The target is the U6 snRNA-associated Sm-like protein LSm6, from Euacanthomorphacea.

Target sequence: MSLRKQTPSDFLKQIIGRPVVVKLNSGVDYRGVLACLDGYMNIAIEQTEEYVNGQLKNKYGDAFLRGNNVLYISTQKRKV

Starting minibinder: SPSIEEKVRALEAVLRLLRERYGLSEEEIALYLRAYREALEEGLAPIPVFAIPASEEVLREVAERMVPGMVILFLSPEGIDVVFPVPPRSSQ

None of these binders has been made or assayed, so every structure and binding effect is a prediction.

The first design, Phe84→Leu, changes a binder loop residue that rests against target Lys5 and Phe11. The binder's predicted hold loosens, and the starting design remains the incumbent. Leucine only grazes target Gln6, so the larger, flat ring probably offered a surface that leucine cannot match.

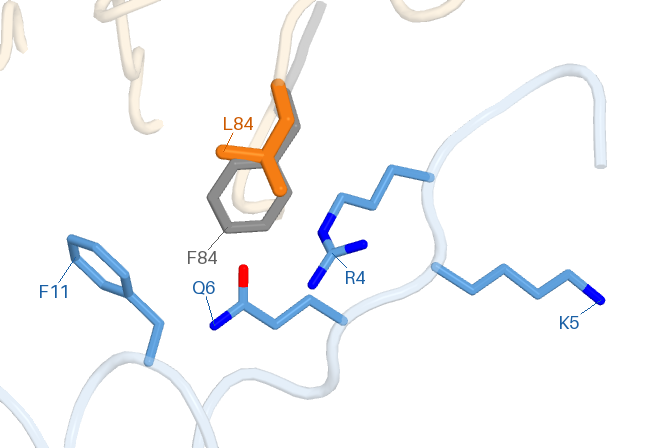
Phe84→Leu beside target Lys5, Gln6 and Phe11, with the old side chain gray, the new one orange and target residues blue. The close-ups each come from a single predicted structure, whose polar contacts are dashed; the description keeps to bonds found in a majority of the models.

Gly79→Leu adds a side chain where a binder loop just brushes target Gly39. Once it is made, the binder is expected to grip more loosely than the incumbent. Leucine finds no lasting partner, and the loop may need the backbone freedom of glycine.

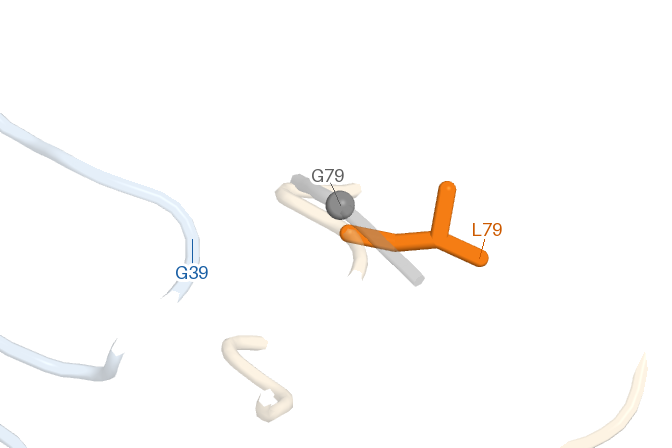
Gly79→Leu beside target Gly39.

Phe84→Tyr adds a hydroxyl to the ring lying against target Lys5 and Phe11. It renders the binder neither more nor less potent in the prediction, and is not kept. Tyrosine instead leans on target Gln6 and hydrogen-bonds to it, apparently a fair exchange.

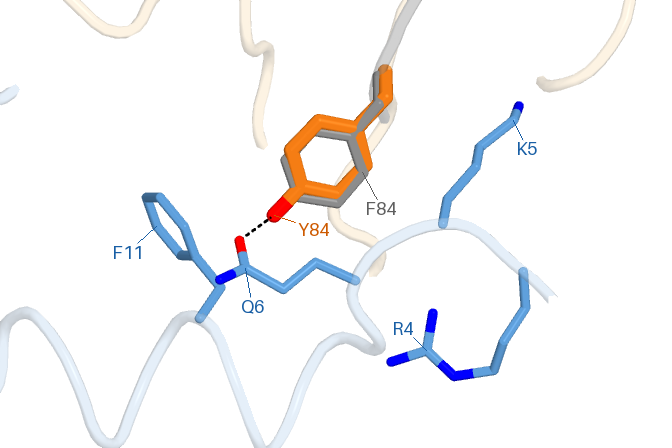
Phe84→Tyr with target Lys5, Gln6 and Phe11.

Val82→Gly removes a side chain from the binder's second strand, where it meets target Pro8 and Phe11. The modelled hold is essentially unchanged, and valine stays. Glycine barely reaches Pro8, so the contacts do not explain why the loss costs so little.

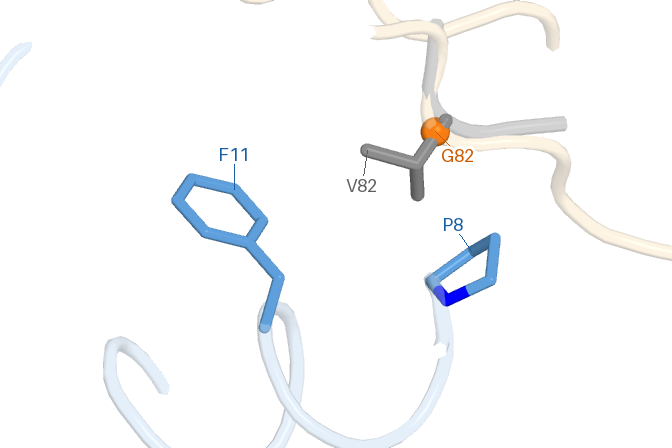
Val82→Gly with target Pro8 and Phe11.

Leu75→Phe + Phe84→Ile alters the binder's first strand, where leucine touches target Met41, and the ring against target Lys5 and Phe11. This design is predicted to grip more loosely than the incumbent. Phe75 reaches target Met41, Ile43 and Gly67, while Ile84 loses touch altogether. The earlier leucine result makes the missing ring a suspect, although the effects cannot be separated.

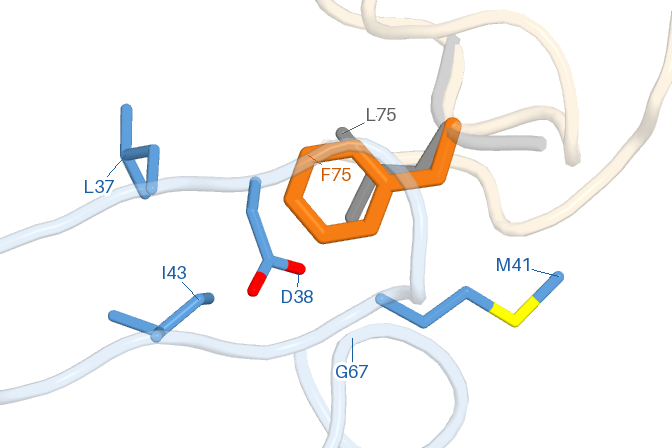
Leu75→Phe with target Met41, Ile43 and Gly67.

Pro53→Arg + Phe74→Met changes a loop residue and a first-strand residue, neither in steady contact with the target. The pair renders the binder more potent in the prediction, and this design becomes the incumbent. The new side chains also stay clear of the target, so contacts explain nothing here, and neither mutation can be credited alone.

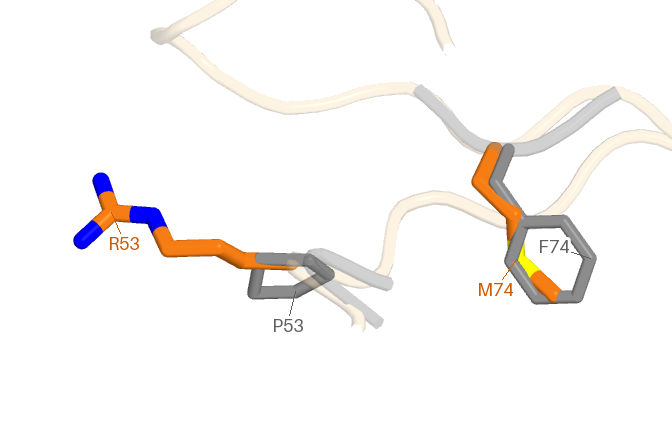
Pro53→Arg + Phe74→Met, with no target residue near enough to show.

Tyr32→Arg replaces a ring on the binder's second helix that lies against target Leu71. The computed hold tightens, and the mutation is carried forward. Arginine still rests on Leu71 and also hydrogen-bonds to its backbone, while binder Leu31 picks up target Asn25. Arginine probably suits this strand because its long stem covers the leucine while its tip donates to a backbone carbonyl.

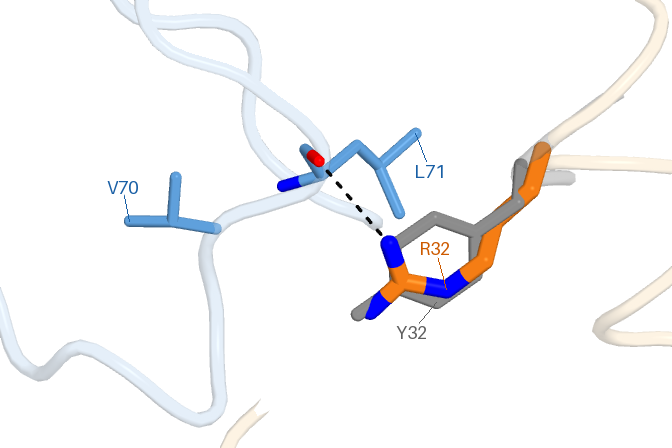
Tyr32→Arg with target Val70 and Leu71.

Ile47→Leu + Pro85→Lys changes two binder loop residues. Ile47 sits against target Phe11 and forms a backbone hydrogen bond with target Ile73, whereas Pro85 has no steady partner. The binder is expected to grip far more loosely than the incumbent. Leu47 keeps those interactions and adds packing on Ile73, and Lys85 grazes target Met1, but binder Phe84 comes off Phe11. Either mutation might have disturbed the packing around that target ring.

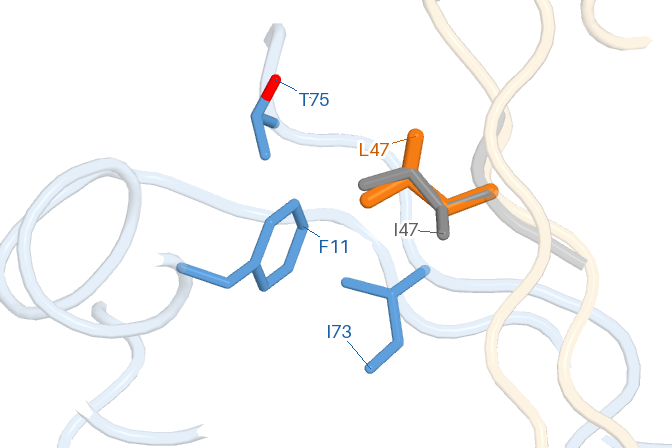
Ile47→Leu with target Phe11, Ile73 and Thr75.

Pro48→Ser + Arg60→Lys alters a loop proline that skims target Leu71 and Tyr72, and a third-helix arginine that touches target Leu3. Predicted potency is about the same, and the incumbent stays. Serine skims the same residues, lysine leaves Leu3, and binder Phe84 loses a contact with target Gln6. These contacts near the target's N-terminus seem to matter little.

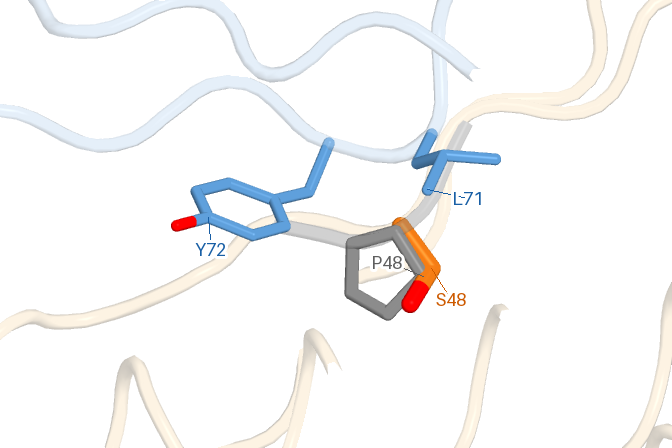
Pro48→Ser with target Leu71 and Tyr72.

Ile47→Thr + Leu75→Val shrinks the binder side chains resting on target Phe11 and Met41, respectively. The modelled hold loosens. Thr47 retains Phe11 and the backbone bond to target Ile73, and Val75 touches target Gly39 and Met41, but binder Phe84 again leaves Phe11. Both replacements of Ile47 accompany that loss, suggesting that isoleucine's shape helps organize this patch, though neither was tried alone.

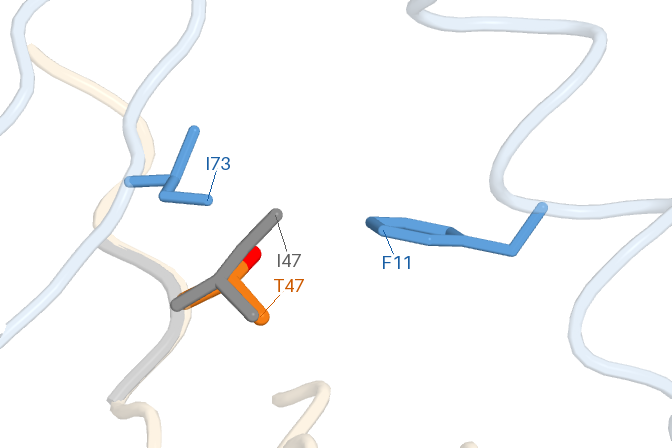
Ile47→Thr with target Phe11 and Ile73.

Leu44→Trp enlarges a binder loop residue that lightly touches target Tyr72, Ser74, Thr75 and Gln76. The predicted grip is looser than the incumbent's. Tryptophan lies against target Val21, Ser74, Thr75 and Gln76, but binder Ala45 trades its backbone hydrogen bond to Ser74 for one with the Thr75 backbone. Binder Leu31 also loses target Asn25, and binder Lys7 comes near the like-charged target Lys77. These rearrangements probably cost more than the extra packing gains.

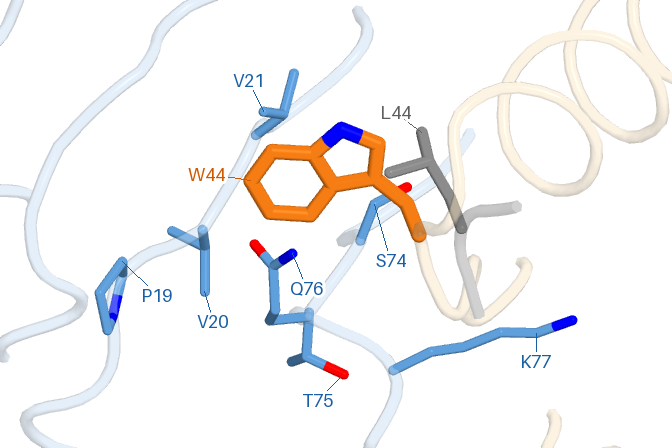
Leu44→Trp with target Val21, Ser74, Thr75, Gln76 and Lys77.

Leu31→Glu puts a charge on the binder's second helix, where leucine meets target Asn25 and Leu71. It renders the binder less potent in the prediction. Glutamate merely brushes Leu71, presumably because a carboxylate prefers water to a greasy neighbour.

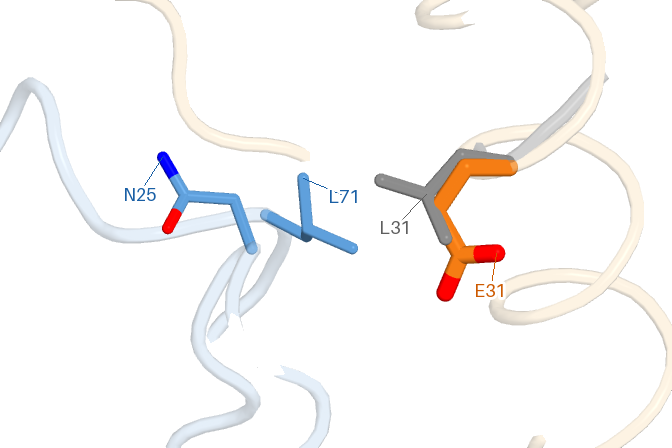
Leu31→Glu with target Asn25 and Leu71.

Arg32→Pro + Ala39→Lys changes, on the same helix, the arginine bonded to target Leu71 and an alanine resting on target Tyr72. The computed hold loosens sharply. The binder takes a different pose, with neither new residue in steady contact. Proline may distort the helix as well as removing the hydrogen bond, and lysine may be too long to sit against the tyrosine.

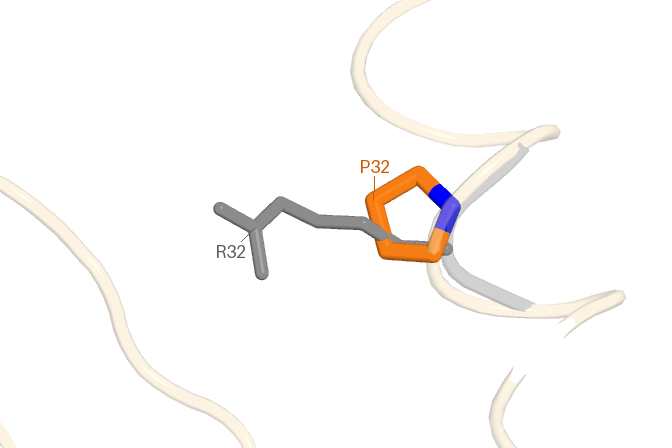
Arg32→Pro with the two designs superposed and no target residue near enough to show.

Pro46→Tyr + Ala51→Phe puts aromatic rings at binder loop positions that touch target Tyr72 and Asn68, respectively. The binder is expected to grip far more loosely than the incumbent. No reliable pose emerges, so the new contacts are unknown, but either ring could be too bulky for a site occupied by a compact residue.

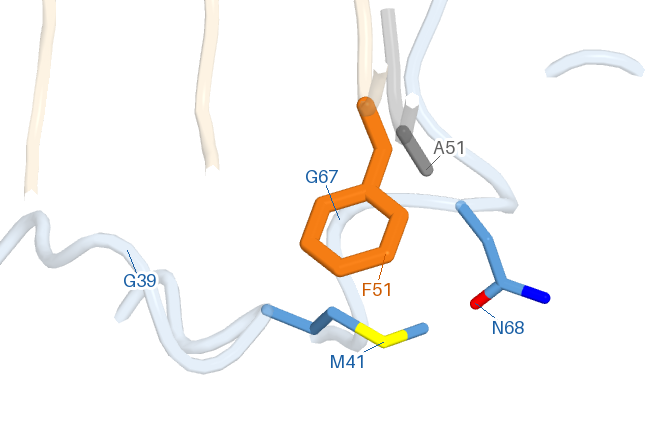
Ala51→Phe with target Gly39, Met41, Gly67 and Asn68.

Leu44→Met + Pro46→Ser changes the binder leucine skimming target Tyr72 and Ser74 to Gln76, and the proline against Tyr72. The pair renders the binder much less potent in the prediction. The pose shifts, with Met44 along target Ser74, Thr75 and Gln76, and Ser46 hydrogen-bonding to Ser74 while binder Ala45 loses its own bond there. Proline's rigidity and its fit against the tyrosine may both be missed, though methionine could share the blame.

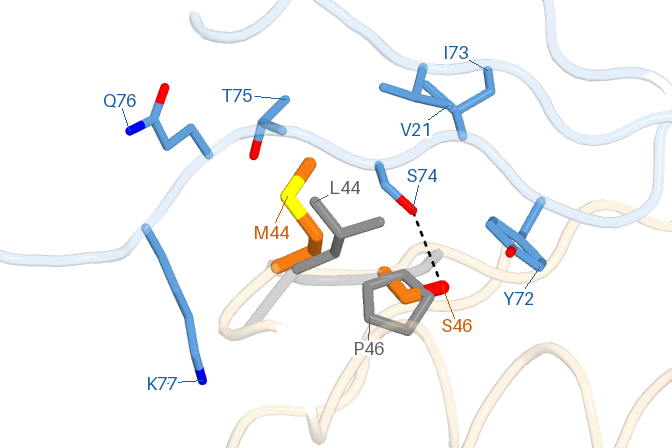
Leu44→Met + Pro46→Ser with target Tyr72, Ser74, Thr75 and Gln76.

Arg32→Val + Ala35→Met replaces the binder arginine bonded to target Leu71 and an alanine one helical turn away that touches target Tyr72. The modelled hold is far looser, and the binder cannot be placed with confidence. Valine's side chain cannot donate a hydrogen bond, and methionine may crowd the tyrosine, but both explanations remain conjecture.

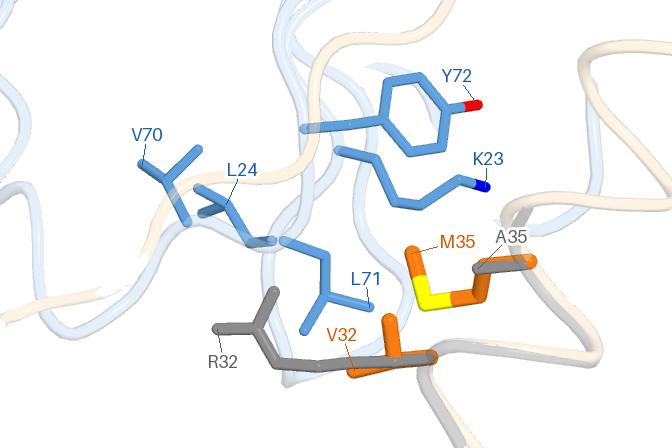
Arg32→Val + Ala35→Met superposed on the incumbent's pose, with target Val70, Leu71 and Tyr72.

Ala30→Glu changes a second-helix residue with no steady target contact. The binder is predicted to grip more tightly than the incumbent, which it replaces. Glutamate makes no lasting contact either, yet binder Val49 and Leu73 now reach target Met41, and binder Ala51 reaches target Gly67. The benefit appears indirect, and the contacts do not show how glutamate brings it about.

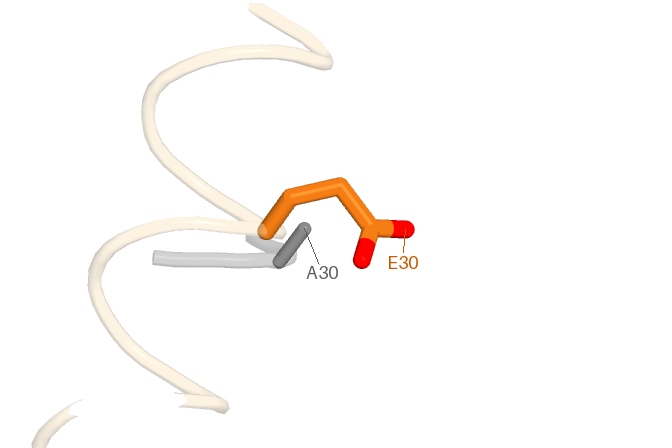
Ala30→Glu, with no target residue near enough to show.

The best design therefore carries Ala30→Glu + Tyr32→Arg + Pro53→Arg + Phe74→Met. It is predicted to bind far better than the starting design, with a confidently modelled interface.

Final sequence: SPSIEEKVRALEAVLRLLRERYGLSEEEIELRLRAYREALEEGLAPIPVFAIRASEEVLREVAERMVPGMVILMLSPEGIDVVFPVPPRSSQ

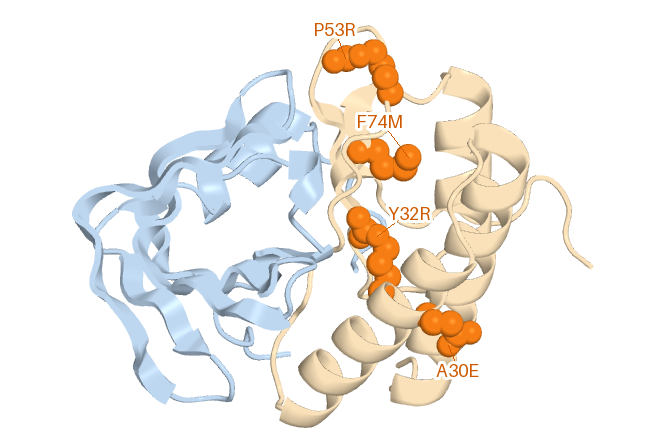
The final complex, with the target pale blue, the binder pale orange and the mutated side chains as orange spheres.

The predictions favor a binder that pairs with the target's Leu71 to Ser74 strand, through backbone hydrogen bonds from binder Val49 to Leu71, Ile47 to Ile73 and Ala45 to Ser74. Alongside, binder position 31 wants a nonpolar side chain, and position 32 a long hydrogen-bond donor: the final arginine bonds to the backbones of both target Val70 and Leu71. Compact binder residues Ala35, Ala39 and Pro46 appear to suit target Tyr72, as Ala51 suits target Gly67 and Asn68, although they were only changed in paired mutations.

The rest of the modelled interface is largely hydrophobic. Binder Val49, Leu73, Leu75 and Ile80 gather around target Met41, while binder Ile47, Val71, Val82 and Phe84 meet target Phe11. Position 84 prefers an aromatic ring, whereas Val82 is more forgiving.

The predictions argue against glutamate at binder position 31, tryptophan at 44, leucine in place of Gly79, and new contacts that displace the existing backbone bonds. They also reward attention to positions away from the interface, since Arg32 is the only retained mutation that steadily touches the target.